Target: Glycosyl transferase family 28 C-terminal domain-containing protein, from Actinomycetes.

Target sequence: MSSLVFVSVGTDHHPFDRLIRWVDAWLPEGVPCVVQHGTSAPPLRAEGVAYLDHAALTSLLDEAAVVVCHGGPTTITESRRHGRRPVVVPRDPSLGEHVDDHQQRFCARMAAKGLISTAADEDAFRGLVDHALAAPDDFSVAADSGDVAESVARFGGLVADLLARRR

Starting minibinder: MSEEIKYLARLIKDGEINQDALNEVVGEVPSERYDTLSAADKAFLERLKEMPASDLDPSKKTEEEIEEILEQQAFMAQYDDDD

A model of the two together, with the target as the first chain:
Amino acid sequence: MSSLVFVSVGTDHHPFDRLIRWVDAWLPEGVPCVVQHGTSAPPLRAEGVAYLDHAALTSLLDEAAVVVCHGGPTTITESRRHGRRPVVVPRDPSLGEHVDDHQQRFCARMAAKGLISTAADEDAFRGLVDHALAAPDDFSVAADSGDVAESVARFGGLVADLLARRR
Amino acid sequence: MSEEIKYLARLIKDGEINQDALNEVVGEVPSERYDTLSAADKAFLERLKEMPASDLDPSKKTEEEIEEILEQQAFMAQYDDDD
């Protein structure tokens, strides 16, 4: 069992330096941590990787005891598929972190259904990641929770065919 | 994620379709075809009808931002049976 912390801020063109700073300020000594930082400043203490291919992401999620991410559905889906309920901090457009508040709206709905843990400020974030490190079983998810997303995607082909016919 | 959602996001970004046109096409699906869809597919279609127009505005969002919004709707659609 690994104590690995995996952090993904996404690859959006708006930087999300705030989450990286929260991780840097929090990270306990001796805890391995990998941060996928995209366009954001790399972490000071964790191992930084700007971008990950799918195989690398899968390997990190197989090892991770704690997953931290922005309000993007890709990492949330993959984290839950790999058995981890992530700690999620949505990007905030008032801080220049995104174009609008769609991540905030999404995270609020997912947290209300118990599908993620979300933090509104740095103190709440620290409480959640301390809890996740100390009690990883409290953040466990059934491994096949993500398979329904593929079902929705298959309808997209029907819609695309209908759109093409109207052109 | 889904290649179909990526394709749809590209069509919206390129101005090939807007939300109103998408809603019209979805409403034209024959009832026999519609009835074969999963609950999650049906919920996704209902969420597309209800989205604020600004969420899919190609003059204000990149293709990647539109993709993320659509993927969020698809994710939420998996869990709509609770609402």

All structures and outcomes here were computed predictions, not laboratory measurements.

## Variant 1: E28N and D82S

The predicted verdict on E28N with D82S was a loss. Both removed a negative charge, in the binder's helix 2 and tail respectively, but neither position had a stable target contact before or after. Binder V25 stopped touching target R166, though the contacts offered no direct explanation.

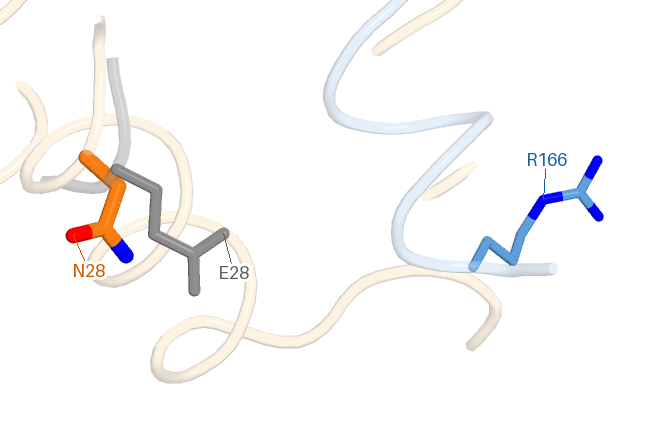
E28N near target R166, with the old side chain gray, the new one orange and the target blue. The close-ups each come from a single predicted structure, whose polar contacts are dashed; the text follows the consensus of the predictions, so the two can differ.

## Variant 2: E24A, E68L and E71D

Relative to the starting design, E24A, E68L and E71D were predicted to be highly detrimental to binding, and no reliable complex emerged. Binder E24 had formed a salt bridge with target R166. In helix 5, E68 had hydrogen-bonded to target H98, H102 and Q103, and both E68 and E71 had rested on target P73. Leucine cannot make those side-chain bonds and aspartate has less reach, but no mutation was isolated.

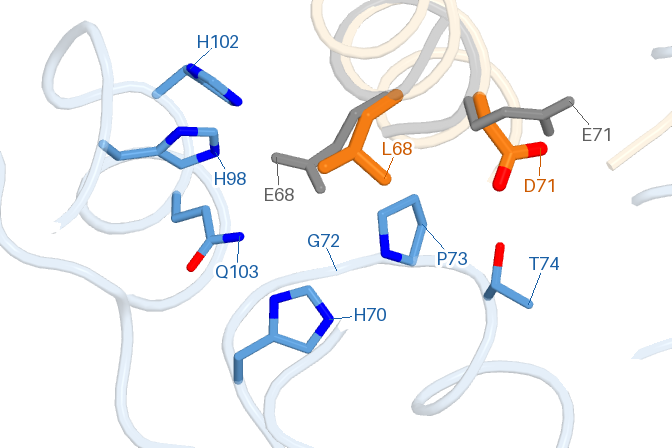
E68L and E71D overlaid on the earlier pose, with target P73, H98, H102 and Q103.

## Variant 3: E65N and Q78F

The variant with E65N and Q78F was modelled as an improved binder, and both helix 5 mutations were carried forward. E65 had touched target V99 and sat near the like-charged target D12, whereas neutral N65 hydrogen-bonded to D12. Q78 had met only target V148, while the phenylalanine ring also covered target G146, D147 and S151. Relieved repulsion and broader packing may both have helped. Binder D41 also gained a salt bridge with target R154.

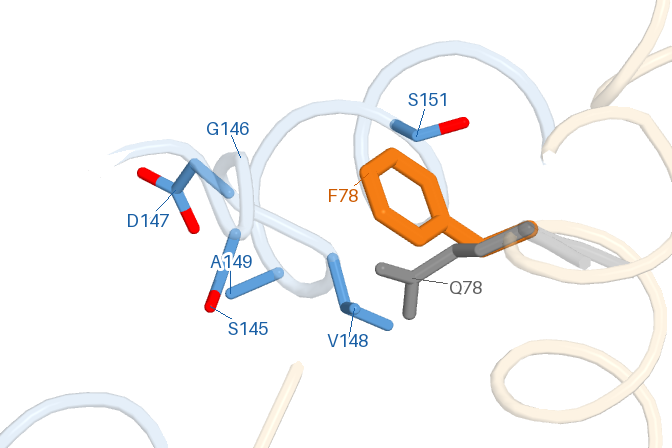
Q78F with target G146, D147, V148 and S151.

## Variant 4: V25P and F44M

As far as predicted binding went, V25P with F44M was severely detrimental, leaving the binder's placement uncertain. V25 in helix 2 had packed against target L162, L163 and R166, and F44 in helix 4 against target F155. Proline may have distorted its helix, and methionine gave up a pairing of aromatic rings.

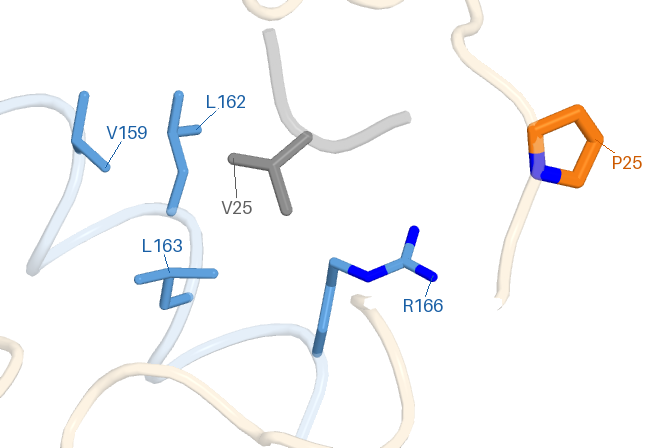
V25P overlaid on the earlier pose, with target L162, L163 and R166.

## Variant 5: E4V and K61H

E4V with K61H came out as a computed loss. In helix 1, E4 had touched target G156 and G157, while valine reached only G156. In the loop before helix 5, H61 kept the lysine's contact with target V99 but lost its salt bridge to target D100, plausibly because histidine is shorter and mostly uncharged. Binder N65 also lost its hydrogen bond to target D12.

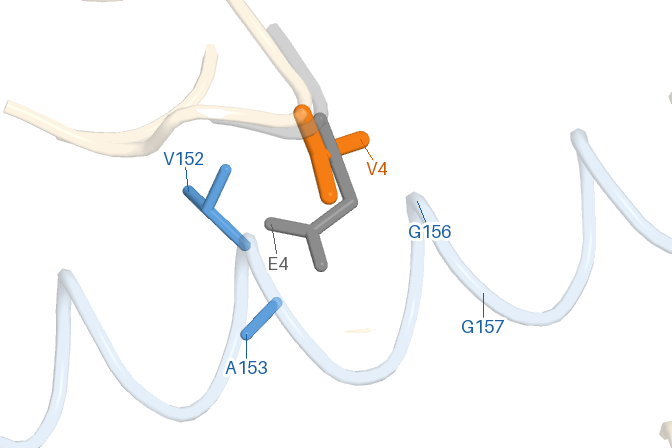
E4V with target G156 and G157.

## Variant 6: L8F and Q72D

Against the best design so far, L8F and Q72D were expected to harm binding greatly, and no dependable binding mode was found. L8 in helix 1 had touched target V159. Q72 in helix 5 had hydrogen-bonded to the target's G71 backbone and packed against its P73 and F106. Aspartate may have been too short for that site, or phenylalanine too bulky for its own.

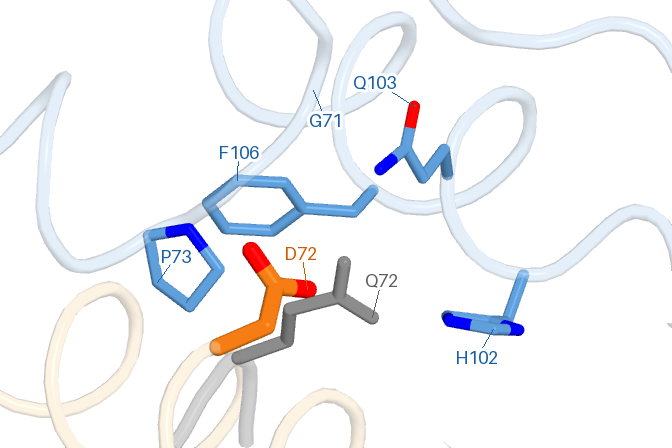
Q72D overlaid on the earlier pose, with target G71, P73 and F106.

## Variant 7: L8F and I17T

The variant carrying L8F and I17T was predicted to be a badly impaired binder, with no convincing placement. Binder L8 and loop residue I17 had made hydrophobic contacts with target V159 and L163, respectively. Another large loss involving L8F cast suspicion on the ring, although the smaller, polar threonine could also have been responsible.

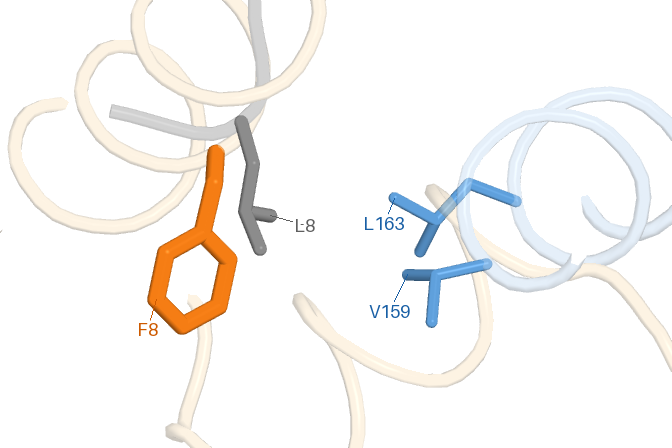
L8F overlaid on the earlier pose, with target V159 and L163.

## Variant 8: K61P and E68D

For modelled binding, K61P with E68D was strongly detrimental, and the complex became uncertain. Proline removed the charge that had paired with target D100 and would constrain the loop. Aspartate kept the charge of binder E68 but may have fallen short of target H98, H102 and Q103.

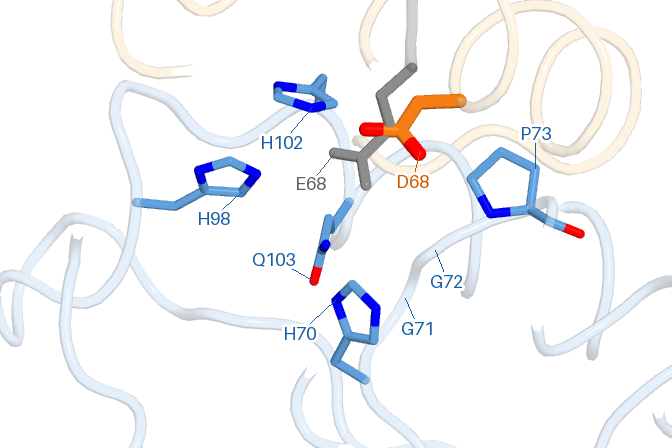
E68D overlaid on the earlier pose, with target P73, H98, H102 and Q103.

## Variant 9: E16Q and F78I

The prediction for E16Q with F78I was a loss. Neutralizing binder loop residue E16 removed its salt bridge with target R167. I78 still touched target V148 and S151 but missed G146 and D147, suggesting that a broad ring suited this target loop better. A new salt bridge from binder D80 to target K113 apparently did not compensate.

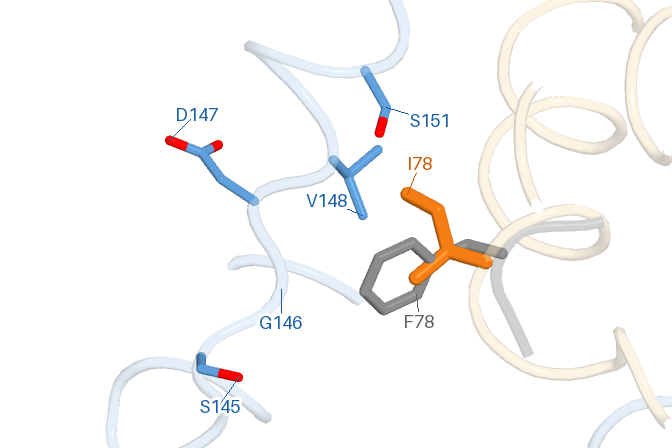
F78I with target G146, D147, V148 and S151.

## Variant 10: Q72E and F75V

Relative to the best design so far, Q72E and F75V were predicted to benefit binding, and both were kept. E72 stayed against target P73 and F106 but hydrogen-bonded to target H102 instead of the G71 backbone. V75 retained target F106 and M110, exchanging target I76 and V148 for T77.

Helix 5 may have settled differently around the smaller side chain: binder E71 reached target T74, and binder Y79 hydrogen-bonded to target R80. The gain came despite lost hydrogen bonds from binder N65 to target D12 and from binder E68 to target H98 and H102.

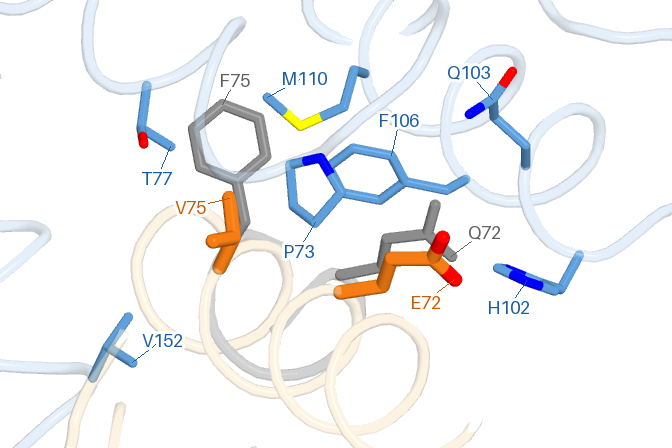
F75V and Q72E with target P73, T77, H102, F106 and M110.

## Variant 11: E72F and A77E

With E72F and A77E, the design was modelled as an impaired binder. F72 spread onto target G71, G72 and I76 but could not hydrogen-bond to target H102. Binder V75 lost target F106 and M110, perhaps displaced by the ring. E77 touched target F155 as alanine had, placing a charge against a hydrophobic surface.

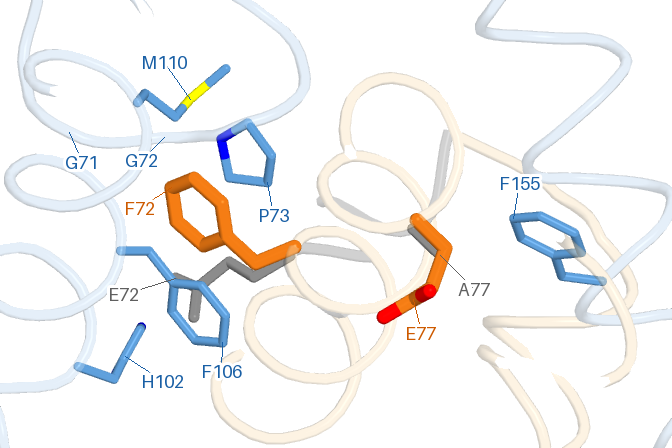
E72F and A77E with target P73, H102, F106 and F155.

## Variant 12: P30Y and N65F

In terms of expected binding, P30Y with N65F was very detrimental and yielded no trustworthy complex. Binder P30 had lacked a lasting target contact, but its rigidity may have shaped its loop. N65 had touched target V99, near acidic residues where a large nonpolar ring might fit poorly. The contacts did not settle the cause.

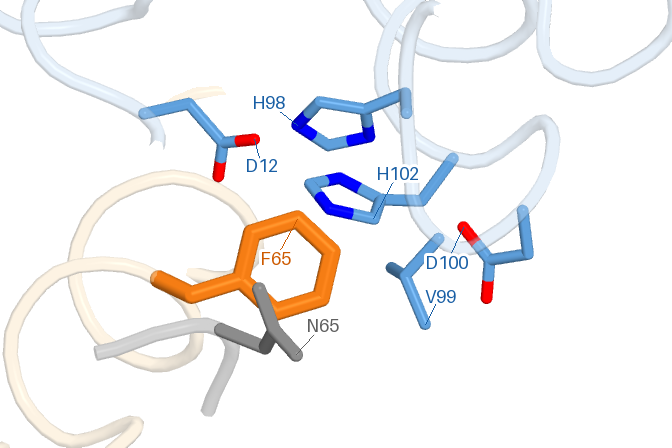
N65F overlaid on the earlier pose, with target D12, V99 and D100.

## Variant 13: V25L, R47K and E72Q

The computed verdict on V25L, R47K and E72Q was neutral, so they were not adopted. L25 kept target R166 but lost L162 and L163, and K47 left a positive charge beside target R109. Q72 returned to the target's G71 backbone, while binder E68 regained hydrogen bonds to target H98, H102 and Q103. The alternative polar networks may have been of similar value.

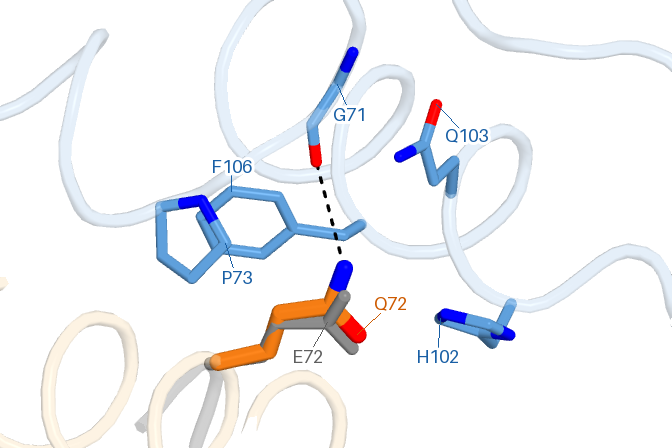
E72Q with target G71, P73, H102 and F106.

## Variant 14: S2E and E72L

Compared with the best design so far, S2E and E72L were predicted to weaken binding sharply, and the binder could not be placed reliably. Binder S2 had lain against target V152 and A153, where a larger, charged residue may not have fitted. Leucine at 72 could bond to neither target H102 nor the G71 backbone, as glutamate and glutamine respectively had.

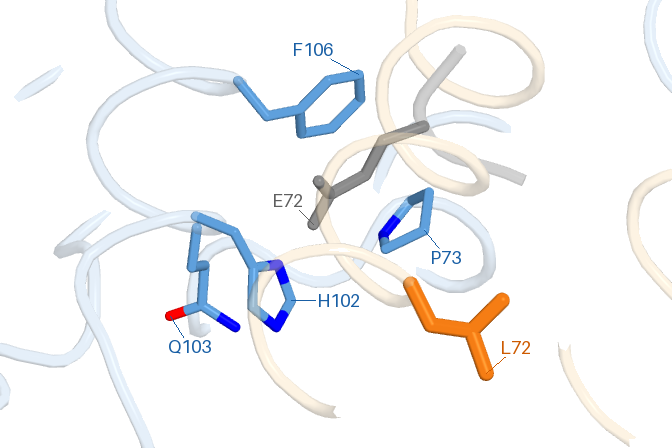
E72L overlaid on the earlier pose, with target P73, H102 and F106.

## Variant 15: V25L, M76L and D82Q

The variant combining V25L, M76L and D82Q was predicted to be an improved binder and became the best design so far. L76 added target M110 to methionine's contacts with target F106 and R109. Q82 hydrogen-bonded to target S145, where aspartate had found no regular partner.

L25 again touched only target R166. Binder Y7 and L11 met target L163, binder I17 moved from there to R166, and binder E24 lost its salt bridge. Since V25L had also appeared in a neutral variant, the other mutations seemed likelier contributors, though neither was tested alone.

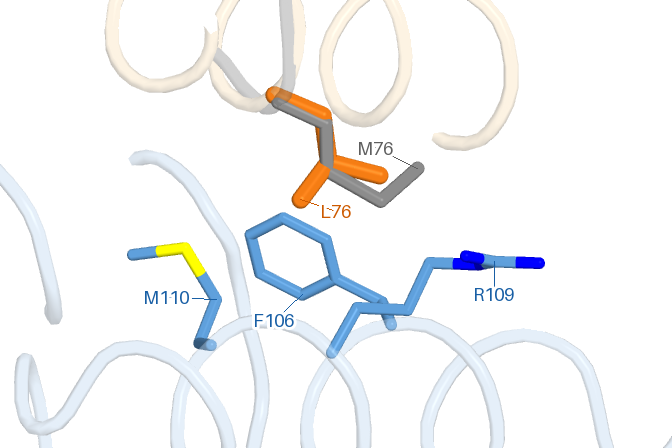
M76L with target F106, R109 and M110.

## Variant 16: A21E and A53K

As far as predicted binding went, A21E with A53K was neutral, and neither was kept. Neither alanine had consistently contacted the target. E21 in helix 2 only grazed target R166 and loop residue K53 found no partner, so the new charges were probably too peripheral to matter.

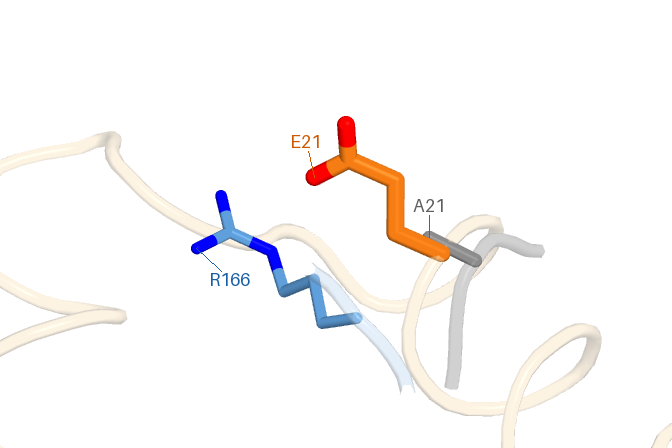
A21E with target R166.

## The resulting design and what the predictions favored

Variant 15 was best overall, with predicted binding far better than the starting design's. It carried V25L, E65N, Q72E, F75V, M76L, Q78F and D82Q.

Final sequence: MSEEIKYLARLIKDGEINQDALNELVGEVPSERYDTLSAADKAFLERLKEMPASDLDPSKKTEENIEEILEEQAVLAFYDDQD

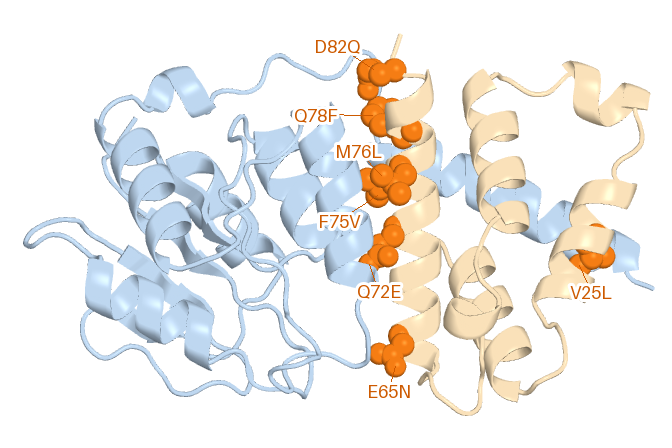
The final complex, with the target pale blue, the binder pale orange and side chains changed from the start as orange spheres.

Binder helix 5 carried much of the interface. Because mutations came in groups, individual preferences remained inferences. The predictions favored glutamate at 68 and a long polar residue, glutamate or glutamine, at 72, facing target P73 and H102, with a neutral amide at 65. They favored aliphatic side chains at 75 and 76 against target F106 and M110, and an aromatic ring at 78 across target G146 to S151.

Hydrophobic binder residues Y7, L8, L11, F44 and A77 covered the target helix bearing F155, V159 and L163. Around them, binder K61 and D41 paired with target D100 and R154, and binder Q82 hydrogen-bonded to target S145.

The predictions disfavored variants that shortened binder residues 68 or 72 or made them nonpolar, removed the charge at 61, placed phenylalanine at 8 or 65, added a charge at 77, or put proline into helix 2.